Mutations at the interface of an antibody Fv with DNA-damage-inducible protein I

The starting design was an antibody Fv that sat against DNA-damage-inducible protein I from Enterobacterales, using its heavy-chain CDR loops and CDR-L3. All structures and binding outcomes here were predicted by computer, not measured.

Target: MRVEILFSKQSKVSDSLFPILEHELRKKIIPDYPDMQFRIGFSSMNSIQVTGVKDETKHDHIMELIQNVWEDDAWLQTDEEGS

Starting design: VH: QITLKESGPTLVKPTQTLTLTCTFSGFSIRDFFIWVSWIRQPPGKALEWLASIWHPGITDNNPSLKSRLTVTKDTSKNQVVLTMTNMDPVDTATYYCARISMSDGGVDGIDIWGQGTLVTVSS VL: DIQMTQSPSSLSTSVGDRVTITCRASQDISNYLAWYQQKPGKAPKLLIYAASSLQSGVASRFSGSGSGTDFTFTISSLQPEDVATYFCQQADSLPFTFGQGTKLEIK

Numbering is sequential along each chain; H: and L: mark the binder's heavy and light chains, and unprefixed residues belong to the target. H:F32, H:F33 and H:W54 covered a hydrophobic surface formed by F7, I48, M63 and W70. CDR-H3 hydrogen-bonded to the strand at I48 and V50, while CDR-L3 met the loop at S44 and M45. Each mutant was made from the template, the best design up to that point.

The first mutant, L:F96->E, was expected to be a weaker binder than the starting design. Glutamate still lay against M45, but a carboxylate was probably a poorer partner for the nonpolar methionine than the aromatic ring had been.

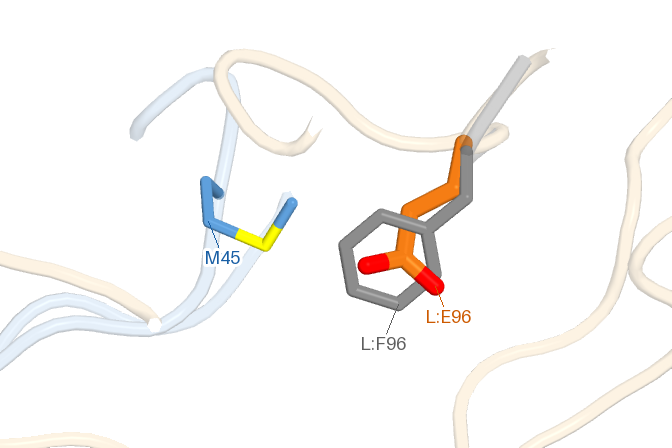
L:F96->E beside M45, with the old side chain gray, the new one orange and the target blue. The close-ups each come from a single predicted structure, whose polar contacts are dashed; the text counts only contacts that most of the models share.

L:L94->Y also gave a weaker predicted binder. Leucine had fitted among S8, Q10 and M45, its backbone hydrogen-bonded to that of S44. Tyrosine kept S8 and made a backbone hydrogen bond to Q10 but lost S44 and M45, suggesting that the ring was too bulky.

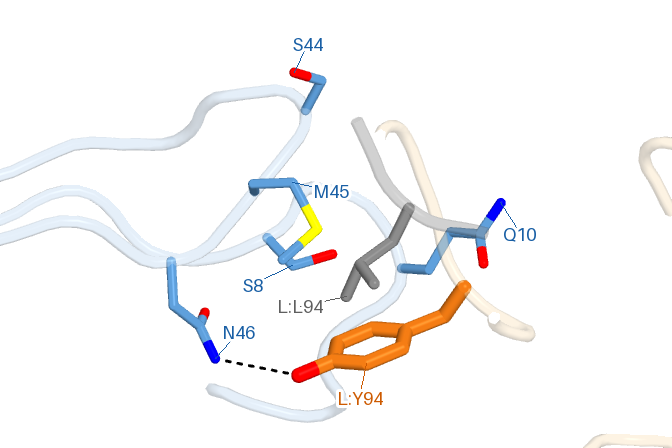
L:L94->Y among S8, Q10, S44 and M45.

Combining H:D104->F with L:L94->E was expected to make a far weaker binder. The aspartate had hydrogen-bonded to H59 and the V50 backbone, which a phenyl ring cannot do, and glutamate brought charge to a position facing M45. The complex could not be modelled reliably, and either mutation might have been responsible.

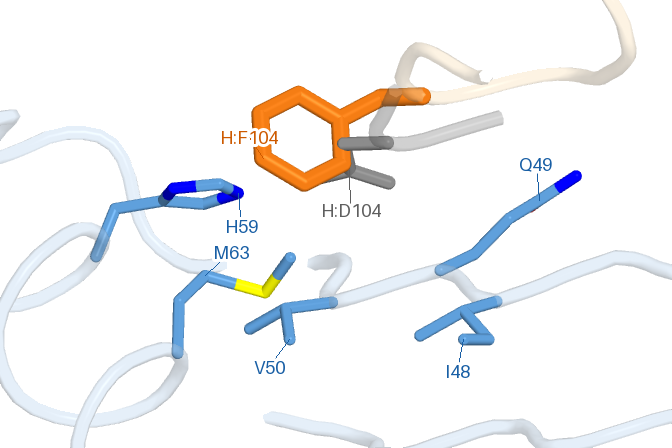
H:D104->F with Q49, V50, H59 and M63.

The mutant carrying H:W54->Y and L:S93->I was likewise predicted to bind far more weakly. No dependable placement emerged. The smaller tyrosine may have failed to span F7, N46 and W70 as tryptophan had, while isoleucine lacked the hydroxyl that had bonded to S44.

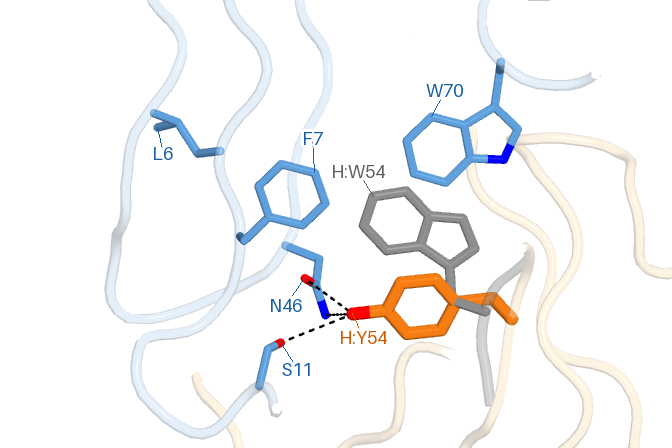
H:W54->Y with F7, N46 and W70.

For H:W54->L with H:I58->M, the expectation was a far weaker binder. Both original residues had rested on F7 and W70. Leucine and a flexible methionine plausibly covered these rings less well, although the mutant's position was too uncertain to tell.

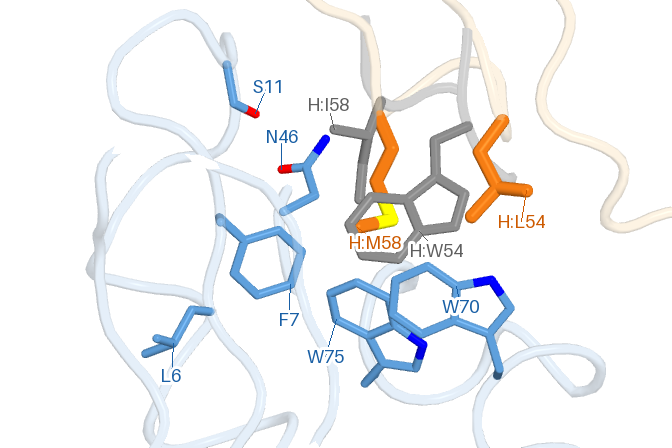
H:W54->L and H:I58->M laid onto the template's pose, near F7, N46 and W70.

H:D31->H was expected to weaken binding. Aspartate had only grazed Q67 and W70, and histidine grazed Q67 alone. The cost may have been indirect, since neighbouring H:R30 lost its hydrogen bond to the E71 backbone and contacts around H:H55 rearranged.

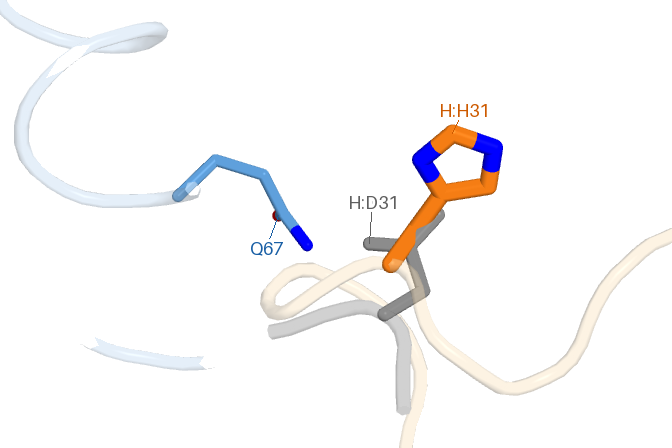
H:D31->H beside Q67.

Together, H:G105->A and L:L94->I yielded a far weaker predicted binder. The original residues had bonded backbone to backbone with I48 and S44, respectively. An added methyl group or a branch near the main chain could have disturbed such close approaches, but there was no trustworthy structure to confirm this.

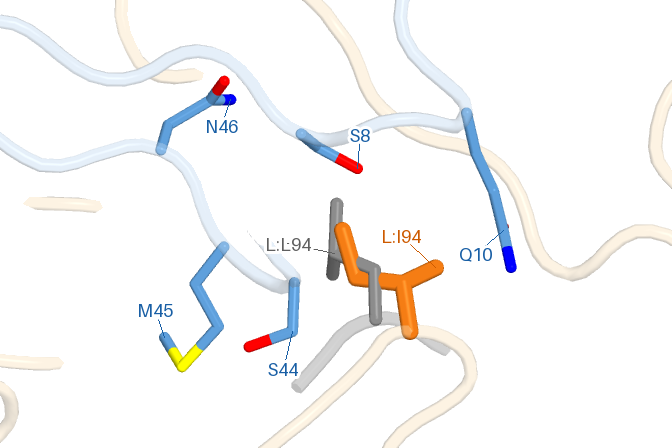
L:L94->I among S8, Q10, S44 and M45.

With H:D31->I, the design was expected to be a weaker binder. Isoleucine merely brushed Q67, while H:P56 lost contact with L76 and H:D104 with Q49. As with histidine, the faint contacts of this position did not themselves explain the result.

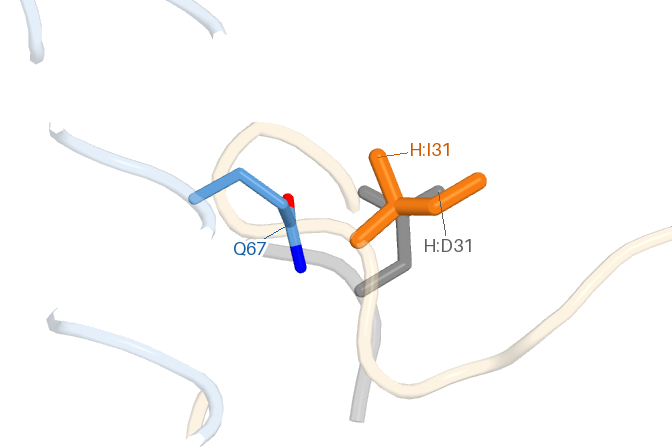
H:D31->I beside Q67.

Pairing H:F32->D with L:S93->I was predicted to weaken binding greatly. The mutant had no well-defined placement. Phenylalanine had lain on I48 and W70, where burying a charge would probably be costly, but the serine hydroxyl that bonded to S44 was also gone, so the causes could not be separated.

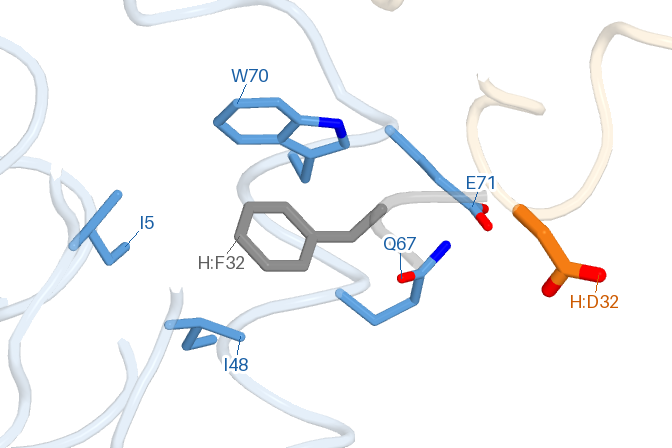
H:F32->D laid onto the template's pose, near I48, Q67 and W70.

The mutant H:F32->I was expected to be a stronger binder and became the template. Isoleucine kept the contacts with I48 and W70 and the backbone hydrogen bond to Q67, and now also packed against Q67. Neighbouring H:D31 gained a hydrogen bond to the same glutamine. A more compact hydrophobic side chain apparently let the loop settle better against the helix.

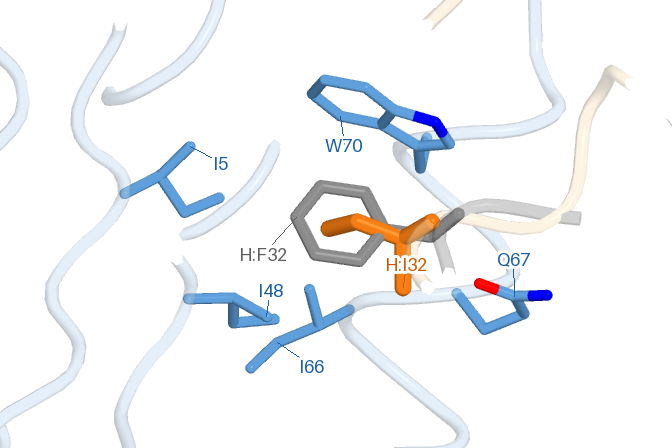
H:F32->I with I48, Q67 and W70.

Adding H:R30->H and H:W35->Q gave a stronger predicted binder again, and both were carried forward. Histidine stayed against E71 but gave up the arginine's hydrogen bonds to W70 and E71 and its salt bridge with D73. Glutamine replaced tryptophan's packing on M45 and N46 with a hydrogen bond to N46, which H:M102 now also touched. Pairing amide with amide may have outweighed the losses, though neither mutation was tested alone.

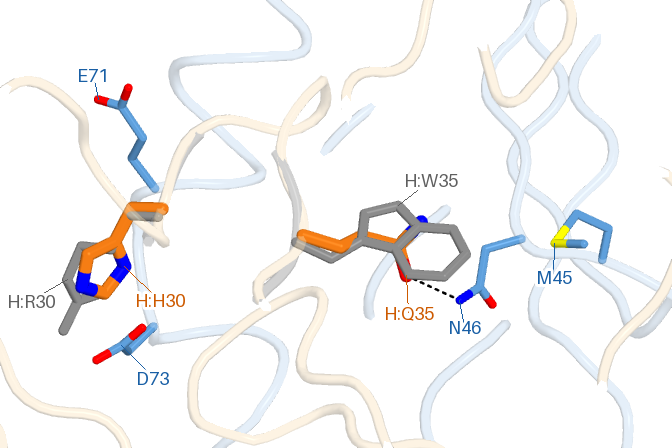
H:R30->H and H:W35->Q with M45, N46, E71 and D73.

Against this template, L:A91->L with L:S93->D was expected to be a weaker binder. Leucine, like alanine, hardly reached M45, and aspartate did not retain the serine's hydrogen bond to S44. H:V107 also came away from M45, suggesting a looser fit around that target loop.

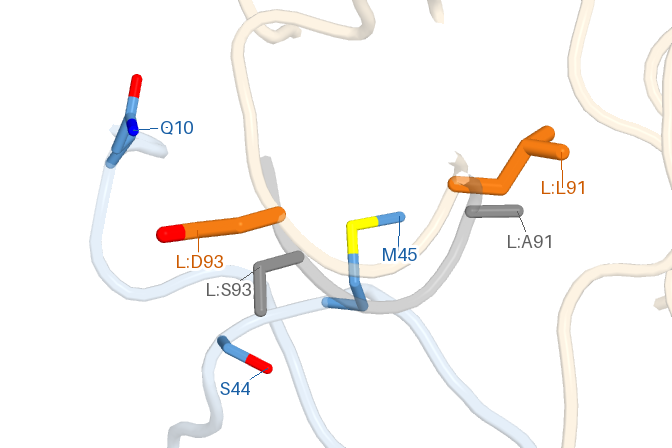
L:A91->L and L:S93->D with Q10, S44 and M45.

H:D31->N combined with L:L94->S produced a far weaker binder in the prediction. Asparagine lost the hydrogen bond to Q67, and the small serine kept only Q10 among leucine's partners. H:D60 also lost its bonds to S11 and N46, so the disturbance seemed to spread beyond the mutated sites.

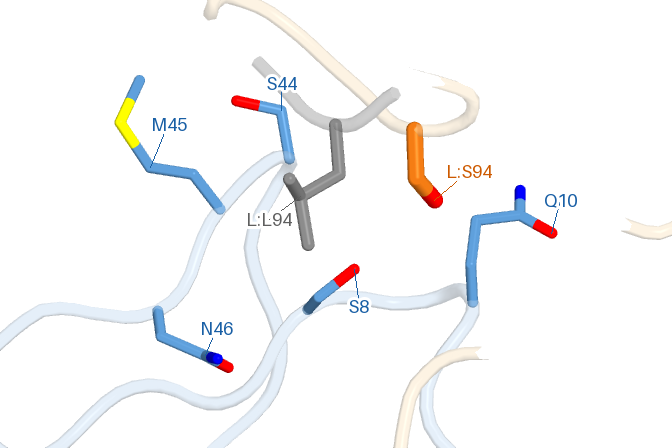
L:L94->S among S8, Q10, S44 and M45.

The mutant with H:D60->N and H:M102->E was also expected to bind far more weakly. Its placement was unresolved. Aspartate had hydrogen-bonded to N46 and the S11 backbone, and methionine had lain along N46 and S47. Exchanging an acceptor oxygen for a donor group, or a nonpolar chain for a charged one, could have upset this arrangement.

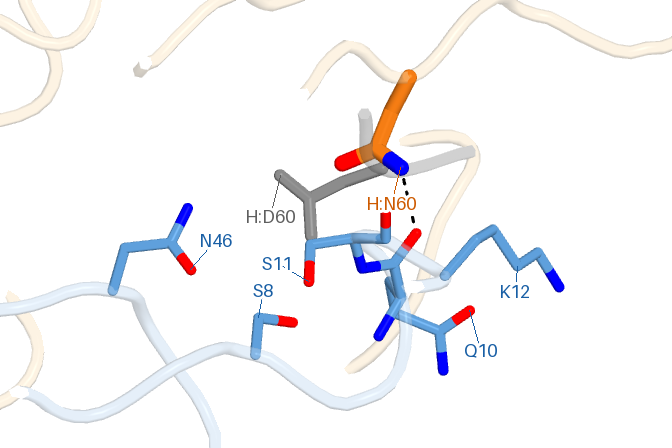
H:D60->N with S8, Q10, S11 and N46.

H:T59->V with L:S93->R left predicted binding about the same, and the template was retained. Valine preserved the main-chain hydrogen bond with K12, which needs no side-chain hydroxyl. Arginine packed against S44 instead of bonding to it, and a new contact between H:I58 and W70 perhaps helped offset losses elsewhere.

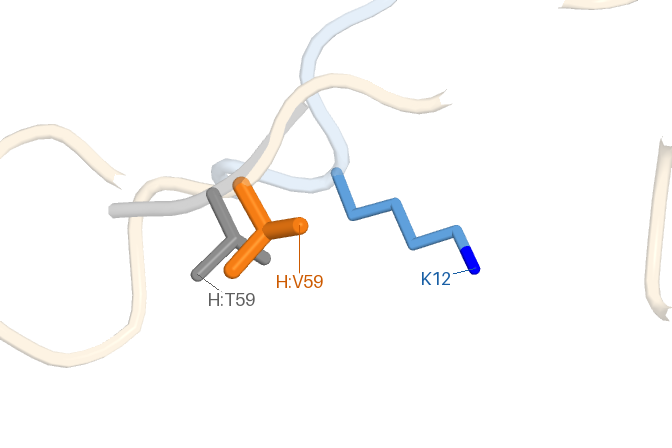
H:T59->V beside K12.

From H:I58->P and H:G105->E, a weaker binder was expected. Isoleucine had reached F7, V13, W75 and L76, whereas proline touched only K12 and V13. Glutamate lost glycine's backbone bond to I48 and found no stable partner. Either the reduced hydrophobic cover or the broken strand pairing could have accounted for the decline.

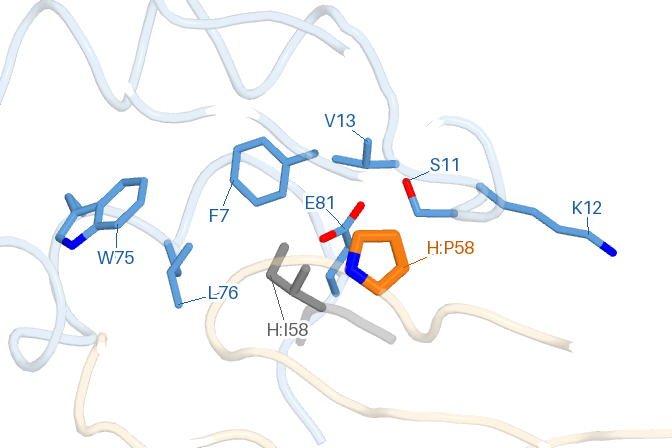
H:I58->P with F7, K12, V13, W75 and L76.

The mutant bearing H:F33->L and H:I100->V was expected to be a stronger binder, and both mutations were kept. Leucine held M63 but released I48, and neither residue at H:100 steadily touched the target. H:D60 gained a hydrogen bond to S8, while packing on E71 and Q10 diminished. These contacts did not readily explain the gain.

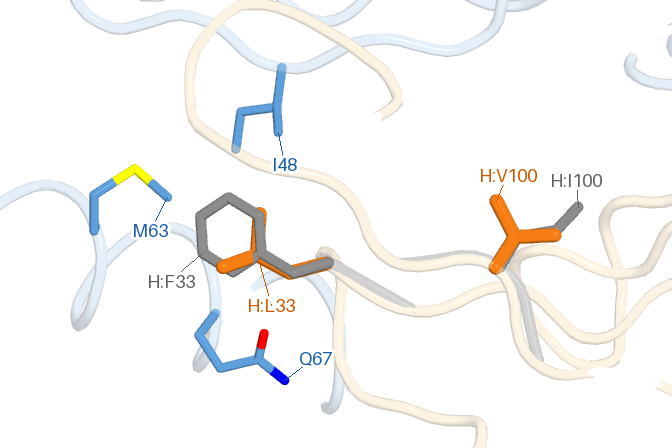
H:F33->L and H:I100->V with I48, M63 and Q67.

This last mutant was the best design overall, carrying H:R30->H, H:F32->I, H:F33->L, H:W35->Q and H:I100->V. Its interface was modelled with confidence, and it was expected to be a far stronger binder than the starting design.

Final design: VH: QITLKESGPTLVKPTQTLTLTCTFSGFSIHDILIQVSWIRQPPGKALEWLASIWHPGITDNNPSLKSRLTVTKDTSKNQVVLTMTNMDPVDTATYYCARVSMSDGGVDGIDIWGQGTLVTVSS VL: DIQMTQSPSSLSTSVGDRVTITCRASQDISNYLAWYQQKPGKAPKLLIYAASSLQSGVASRFSGSGSGTDFTFTISSLQPEDVATYFCQQADSLPFTFGQGTKLEIK

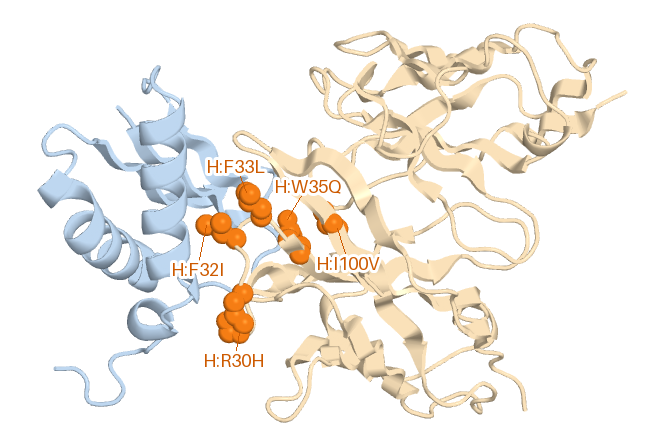
The final complex, with the target pale blue, the binder pale orange and side chains that differ from the start as orange spheres.

The predictions favored hydrophobic cover for the target's helix and strands: compact isoleucine at H:32 against I48 and W70, leucine at H:33 against M63, and H:W54 and H:I58 over F7 and the nearby tryptophans. They favored polar partners for N46 at H:Q35 and H:D60, and for H59 at H:D104. Glycine at H:105 suited the backbone pairing with I48, while L:L94 and L:F96 gave M45 nonpolar neighbours. Of these preferences, only those at H:32, L:94 and L:96 rested on single mutations; the others were inferred from pairs.

The predictions argued against placing acidic side chains on the hydrophobic surfaces, changing the size or branching of L:L94, and replacing H:D31, however peripheral it looked. Substitution was tolerated at H:59, where the contact ran through the backbone. Overall, they favored smaller side chains at selected CDR-H1 positions, with the backbone hydrogen bonds to K12, S44 and I48 left intact.